# An antibody Fv against a Microvirga cold-shock protein

The starting design is an antibody Fv that meets its target, a cold-shock protein from Microvirga, mainly through the heavy-chain loops. All structures and outcomes here are computational predictions, not assay results.

Target: MMTDKVKSYDEAEGFGFIQPDDAGQDVFVNAIAVERAGLSDLVAGQMASFDTFIDRRSGMIAIHDVEAA

Starting design: VH: QVQLQQSGAELVKPGASVKLSCKASGYTFRDYTMHWVKQRPGQGLEWIGEIYIVLDIINYNQIFEGKATLTVDKSSTTAYLQLSSLTSEDSAVYYCARDNYFETGMDYWGQGTSVTVSS VL: DIVMTQSPSSLTVTAGEKVTMTCKSSQSLYNPSLNRNLLTWYQQIPGQPPKLLIYWASKRDSGVPDRFTGSGSGTDFTLTISSVQAEDLAVYYCQNVLEISLTFGVGTKLELK

In silico complex, binder last:
Amino acid sequence: MMTDKVKSYDEAEGFGFIQPDDAGQDVFVNAIAVERAGLSDLVAGQMASFDTFIDRRSGMIAIHDVEAA
Amino acid sequence: QVQLQQSGAELVKPGASVKLSCKASGYTFRDYTMHWVKQRPGQGLEWIGEIYIVLDIINYNQIFEGKATLTVDKSSTTAYLQLSSLTSEDSAVYYCARDNYFETGMDYWGQGTSVTVSS
Amino acid sequence: DIVMTQSPSSLTVTAGEKVTMTCKSSQSLYNPSLNRNLLTWYQQIPGQPPKLLIYWASKRDSGVPDRFTGSGSGTDFTLTISSVQAEDLAVYYCQNVLEISLTFGVGTKLELK
């Protein structure tokens, strides 16, 4: 798992991003991953721990599992 | 109680178009991907395509490009499959099916809609 | 596209027998970032839509009886029914869920007696 800051999360639209400290690409997080973690939302600047994968649907680096830090 | 309620059977003429609907309930429609799957009588399953609703990303099986058009209406939580230029090879049952994002496949399926293209 | 090959095409068995069917993919279904094999099994009872049975090659969906076991990795996968019941009469499909184009096998038909 990696740990980094939430860049944004739009609860109304159901997705957000985590910006890695080490100049990596933004990581997509959707509402399903957040809800599965037992969370209702994420807040910008919040630390989160997560695993990533390449999402076949979008081609983006995306969150599979997430936890609040 | 996830439910996917599909529209009724269609009897159509060759060359026409048809638009099938799939009304979703019991979950947050926006957050999931909706798939469409074709099954000809006595035959296997054939993936048509998907729409990843939150990002409005549509992916088609290459053989259905130009044949199938996928859309959604978020306000009515309804997914649509439009089939154009119908031939007898389009006679089949068409399923809508949801997946849950976690690469598990299609966890809930509609009851299917029969399309019959007469001669 | 990844080609999914199922065998046998059909099986006829008596209730209580152990059944094994196979699914082979033309390319590995292993996803290294998820550390999972992205192979799904469905059951389709005659006249019904398909039902999710096994995902990630070996994980049973909720409510699926313990007699159903998925195994295998890479390109070679197996569905086993340890003691076939009358309600297991169905066609079983495997599916690639690794790539954009989600291909199905042609199915294995299970018949009793």

H: and L: mark the binder's heavy and light chains, and unprefixed residues belong to the target. Numbering is sequential along each chain.

H:E50, H:D99 and H:E103 form salt bridges to a target loop bearing R56 and R57. CDR-H2 covers the strand residues F15 and F28, CDR-H1 reaches E13 and the helix at I32, and CDR-H3 and CDR-L1 share F53 and H64. Each step is compared with the parent, the best design so far.

## The arginine loop and its surroundings

Problem 1. What does L:L102Y do?

Solution. It is predicted to weaken binding. The leucine rests against R56, whereas the tyrosine only grazes R57. L:I100 moves against R56, but H:E50 and H:D99 lose their salt bridges to it, suggesting that the larger ring unsettles the loop. The parent stays.

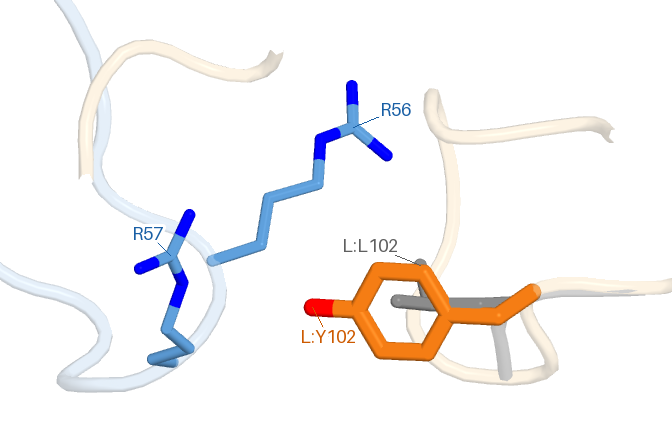
L:L102Y beside R56 and R57, with the old side chain gray, the new one orange and target residues blue. Dashes in these pictures mark polar contacts in a single prediction; the text goes by what most predictions agree on, which may be fewer bonds.

Problem 2. How do H:E50N, H:L55F and H:E103R fare together?

Solution. The predicted loss is large, and the change set is dropped. No reliable pose emerges. Removing both glutamates and adding a positive charge near R56 and R57 plausibly spoils the charge match, though the bulkier residue at F28 may contribute.

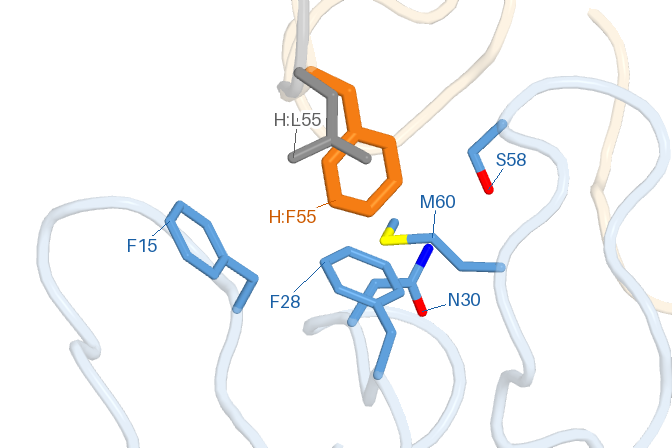
H:L55F, laid onto the parent's pose, near F15, F28 and M60.

Problem 3. What follows from H:Y52L, L:R36K and L:E99D?

Solution. They are predicted to impair binding and are not kept. Leucine still touches R57 but cannot make the tyrosine's hydrogen bond to N30, and H:Y101 loses its bond to the I63 backbone. Both light-chain positions have little or no target contact, making H:Y52L the likeliest cause.

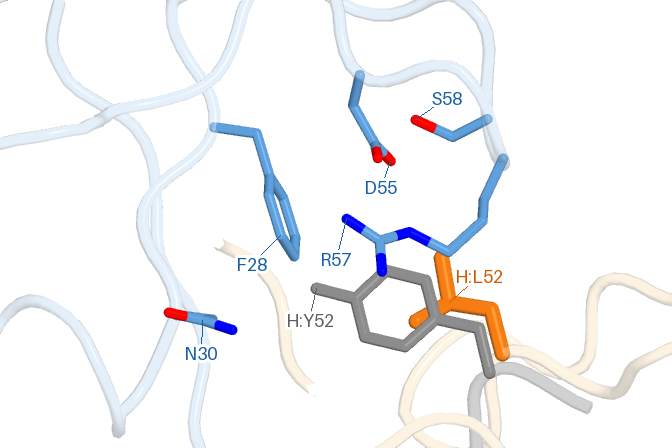
H:Y52L with F28, N30 and R57.

Problem 4. What is the effect of H:N100D?

Solution. It is predicted to be neutral, so the parent stays. Asparagine only brushes I32. Aspartate also brushes R36 but forms no salt bridge, which may be why the added charge earns nothing.

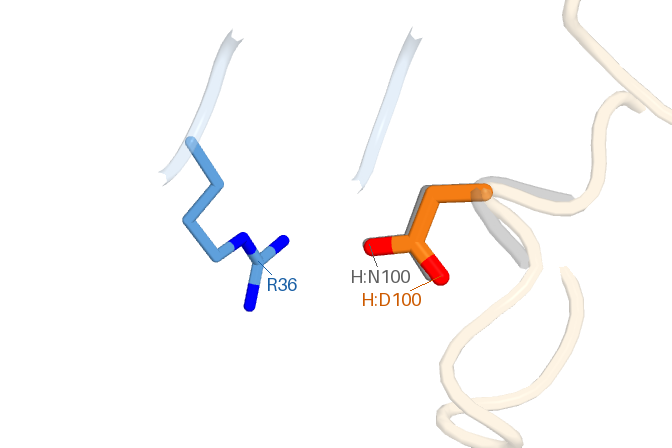
H:N100D near R36.

Problem 5. What about H:E50L, H:I57V and L:L34P?

Solution. The combination is predicted to be deleterious and is discarded. H:L50 cannot form a salt bridge with R56, and H:D99 loses its own. The shorter H:V57 leaves S58, while L:P34 keeps H64 but gives up F53. New contacts elsewhere apparently fail to compensate.

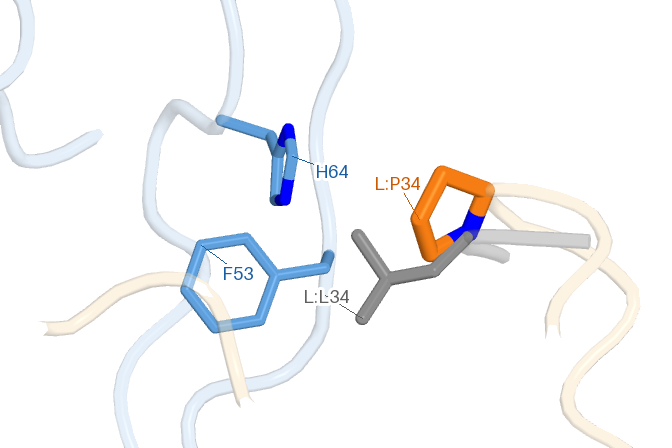
L:L34P with F53 and H64.

Problem 6. How does the design respond to H:Y52M, H:Y101K and L:L98E?

Solution. They are predicted to weaken binding greatly, and the parent stands. The complex cannot be placed with confidence. In the parent, both tyrosines touch N30 and R57, and H:Y101 also reaches F53 and I63. Losing these rings and bringing lysine near R57 probably matters more than changing the peripheral L:L98.

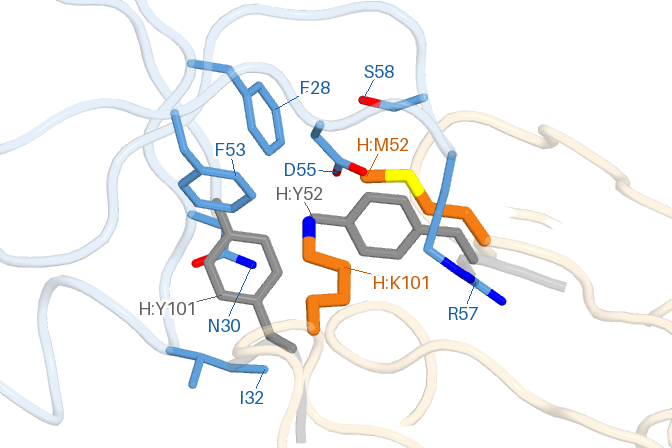
H:Y101K and H:Y52M among N30, F53 and R57.

## The helix and the aromatic strands

Problem 7. What does H:D31H do?

Solution. It is predicted to strengthen binding and becomes the parent. Aspartate touches only I32. Histidine also lies against G14 and A31, and its backbone hydrogen-bonds to N30. A ring seems to fill this site better than a short acid, which may also be poorly suited to nearby E35.

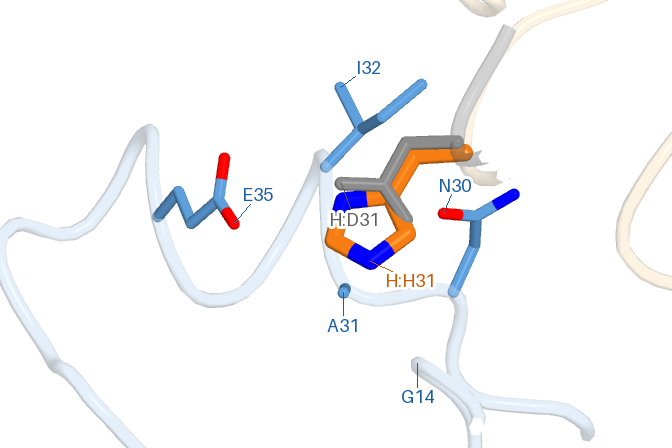
H:D31H with G14, N30, A31, I32 and E35.

Problem 8. What comes of H:E50F, H:L55D and L:V97I?

Solution. The result is a large predicted loss, with no dependable pose, so none is retained. H:E50F removes a charge partner of R56, and H:L55D replaces a hydrophobic contact at F28 with an acid. Either could be costly, while L:V97 hardly meets the target.

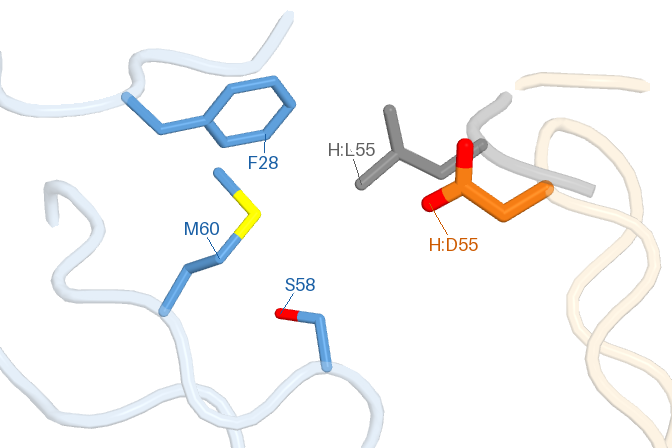
H:L55D near F28, S58 and M60.

Problem 9. How do H:R30Y, H:Y52T and H:D99Q fare?

Solution. They are predicted to impair binding severely and are dropped. The model finds no convincing pose. The replaced side chains supply salt bridges to E13, R56 and R57 and a hydrogen bond to N30, so the cost cannot be assigned to one change.

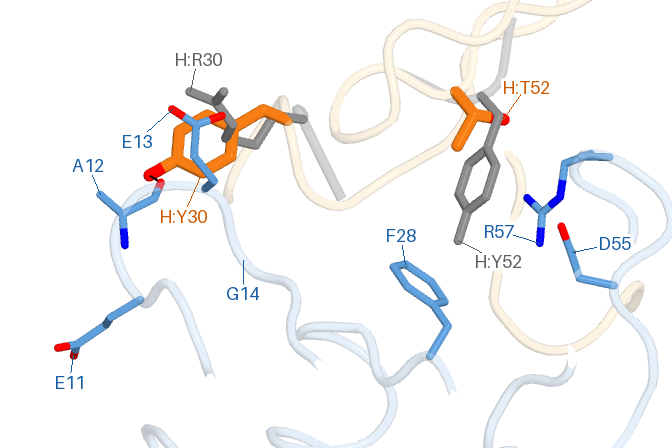
H:R30Y and H:Y52T near E13, F28 and R57.

Problem 10. What happens with H:R30F, H:V54L and H:N100Y?

Solution. A predicted loss leaves the parent in place. H:L54 extends from F15 to G14, F28 and N30, but H:F30 merely touches E13 where arginine forms a salt bridge, and H:Y100 stays marginal. H:D99 and H:Y101 also lose polar bonds to R57. Wider packing does not appear to repay these losses.

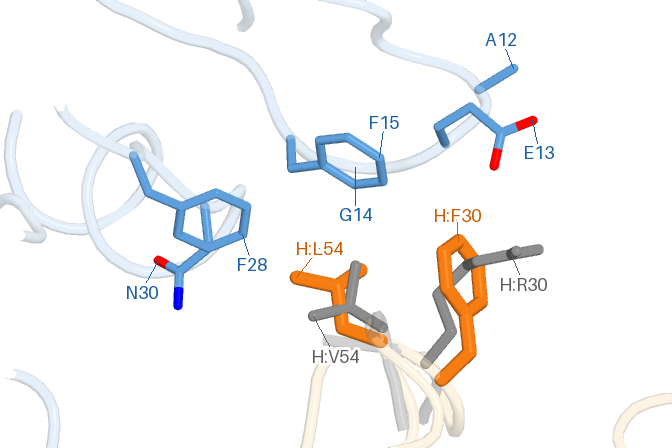
H:V54L and H:R30F with E13, G14, F15, F28 and N30.

Problem 11. What is the effect of H:Y52M, H:D99E and H:E103I?

Solution. They are predicted to be strongly deleterious and are set aside. H:E99 preserves the salt bridges to R56 and R57, but H:I103 loses both those arginines and F53. H:M52 touches F28 and R57 without bonding to N30. The lost polar contacts are a plausible explanation.

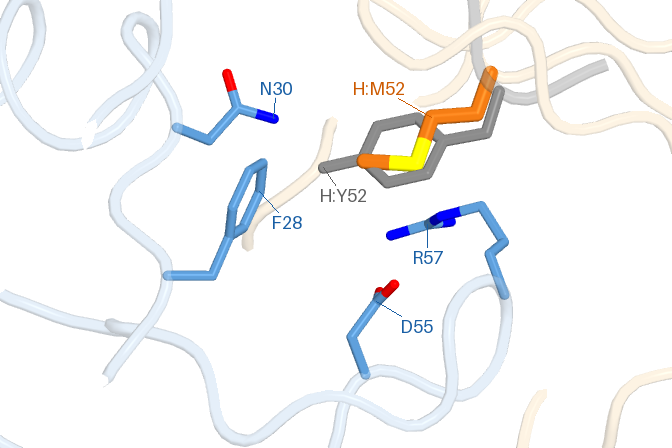
H:Y52M with F28, N30 and R57.

## The helix, the F53 and H64 patch, and the adjoining loop

Problem 12. What do H:H31Y, H:Y32W and H:F102D do together?

Solution. They are predicted to improve binding, and all enter the parent. H:Y31 keeps the histidine's contacts and adds a hydrogen bond to the E11 backbone, while H:W32 stays on I32. H:D102 gives up I32 but forms a salt bridge with R36 and a hydrogen bond to H64. These bonds may outweigh the loss of H:D99's salt bridges, though no change is tested alone.

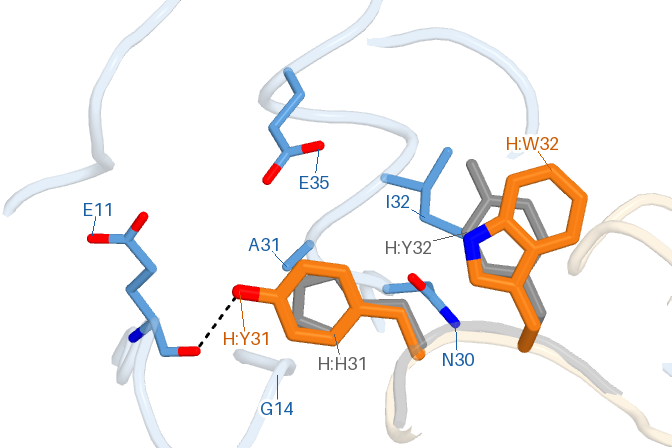
H:H31Y and H:Y32W with E11, G14, N30 and I32.

Problem 13. What follows from H:Y52N, H:I57V and L:S33G?

Solution. The predicted loss is large, and the parent stays. H:N52 holds neither N30 nor R57. L:G33 loses the serine's contact with F53 and its hydrogen bond to the I54 backbone. H:V57 keeps its contacts, so the smaller side chains at the other positions look responsible, even though H:D99 regains its salt bridges.

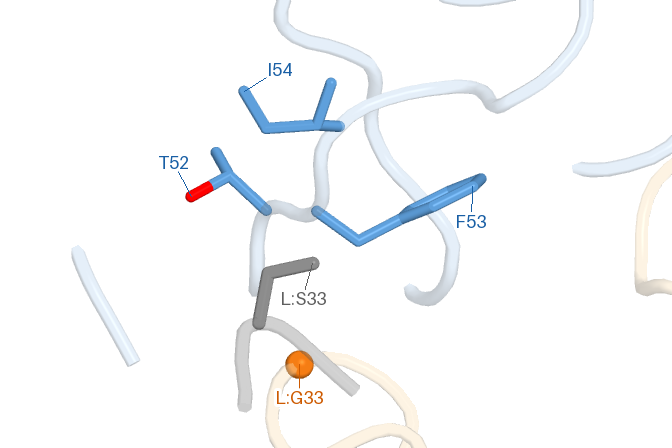
L:S33G with T52, F53 and I54.

Problem 14. How about H:Y52R, L:W56F and L:I100L?

Solution. These are predicted to weaken binding sharply and are not adopted. No trustworthy pose is found. Arginine at H:52 would face R57 with like charge, a likely penalty. The other changes could disturb L:W56's contact with H64 and L:I100's backbone bond to R56.

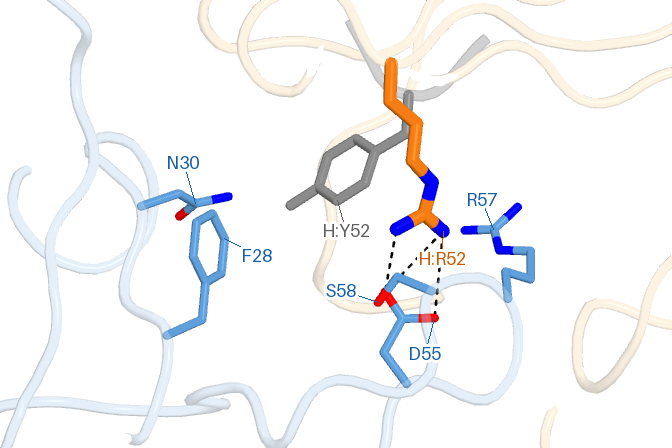
H:Y52R near N30, D55 and R57.

Problem 15. What comes of H:N59T, H:N100T and H:D102E?

Solution. They are predicted to be deleterious, so the parent is unchanged. Neither threonine holds a steady contact, whereas H:N100 lies against I32 and H:N59 skims the arginines. H:E102 retains the bonds to R36 and H64, but its longer side chain approaches D65, possibly adding repulsion.

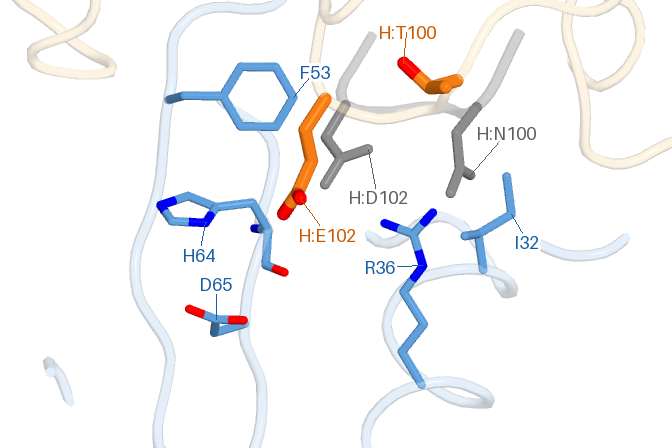
H:D102E and H:N100T with I32, R36, H64 and D65.

Problem 16. What do H:E50N, H:I57A and L:S33L do?

Solution. They are predicted to impair binding greatly and are discarded. The pose is too uncertain to read. The changes remove the acid facing R56, shrink the side chain against R57 and S58, and replace the hydroxyl near I54 with bulk. Any of these could contribute.

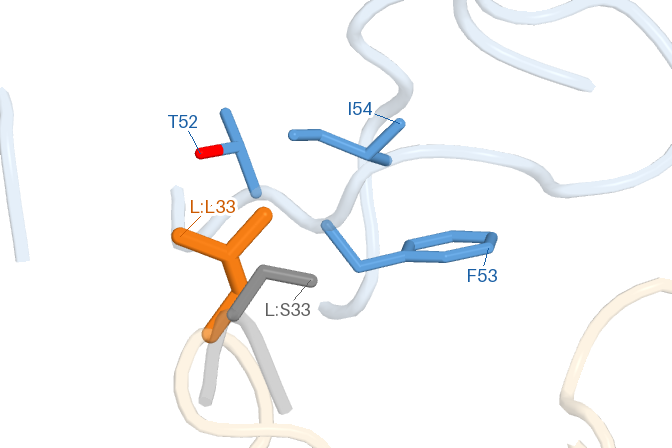
L:S33L, laid onto the parent's pose, near T52, F53 and I54.

Problem 17. How do H:Y31H, H:D102Y and H:T104Y fare?

Solution. They are predicted to be beneficial and are all kept. H:T104 has no steady contact, but H:Y104 lies against R56 and R57 and hydrogen-bonds to D55 and the R56 backbone. H:H31 trades the bond to E11 for one to E35. H:Y102 gives up the aspartate's polar bonds and covers F53 and H64, while H:E103 pairs with R36. The new contacts at H:104 are an appealing explanation, but their contribution is not isolated.

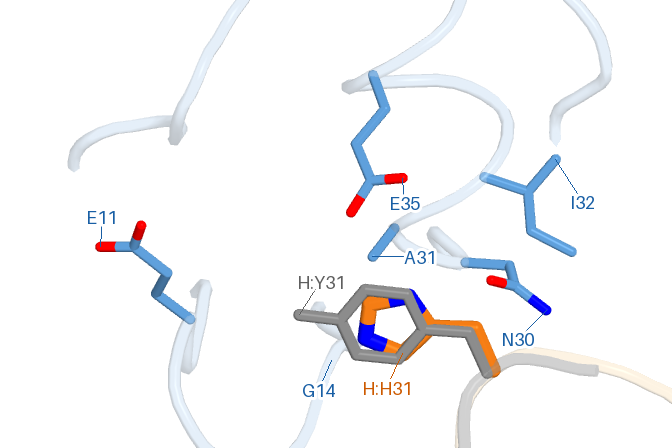
H:Y31H with E11, G14, N30, I32 and E35.

## What the target wants

The best design comes from step 17 and differs from the start by H:D31H, H:Y32W, H:F102Y and H:T104Y. Its interface is confidently modelled, and its predicted gain over the start is large.

Final design: VH: QVQLQQSGAELVKPGASVKLSCKASGYTFRHWTMHWVKQRPGQGLEWIGEIYIVLDIINYNQIFEGKATLTVDKSSTTAYLQLSSLTSEDSAVYYCARDNYYEYGMDYWGQGTSVTVSS VL: DIVMTQSPSSLTVTAGEKVTMTCKSSQSLYNPSLNRNLLTWYQQIPGQPPKLLIYWASKRDSGVPDRFTGSGSGTDFTLTISSVQAEDLAVYYCQNVLEISLTFGVGTKLELK

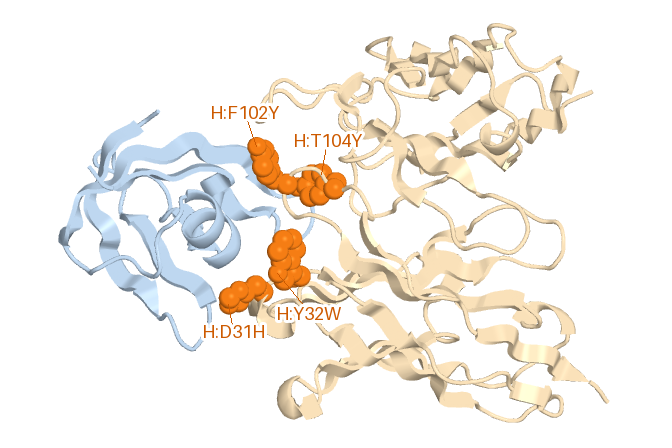
The final complex, with the target pale blue, the binder pale orange and side chains that differ from the start as orange spheres.

The predictions favor surrounding R56 and R57 with acids and aromatic rings: glutamate at H:50, an acid at H:99, and tyrosines at H:52, H:101 and H:104. Every variant replacing H:E50 or H:Y52 shows a predicted loss, although each also carries other changes.

Beside the helix, they favor a polar ring at H:31, where histidine is the only change with a predicted gain on its own. H:102 can either offer aspartate to R36 and H64 or set an aromatic ring against H64. Elsewhere they favor retaining H:R30 opposite E13, H:E103 within reach of target arginines, hydrophobic H:V54 and H:L55 over F15 and F28, and the small hydroxyl of L:S33 by I54.

The predictions argue against positive charges near the arginine loop, an acid against F28 or reaching toward D65, tyrosine at L:102, and trading established polar bonds for extra packing alone.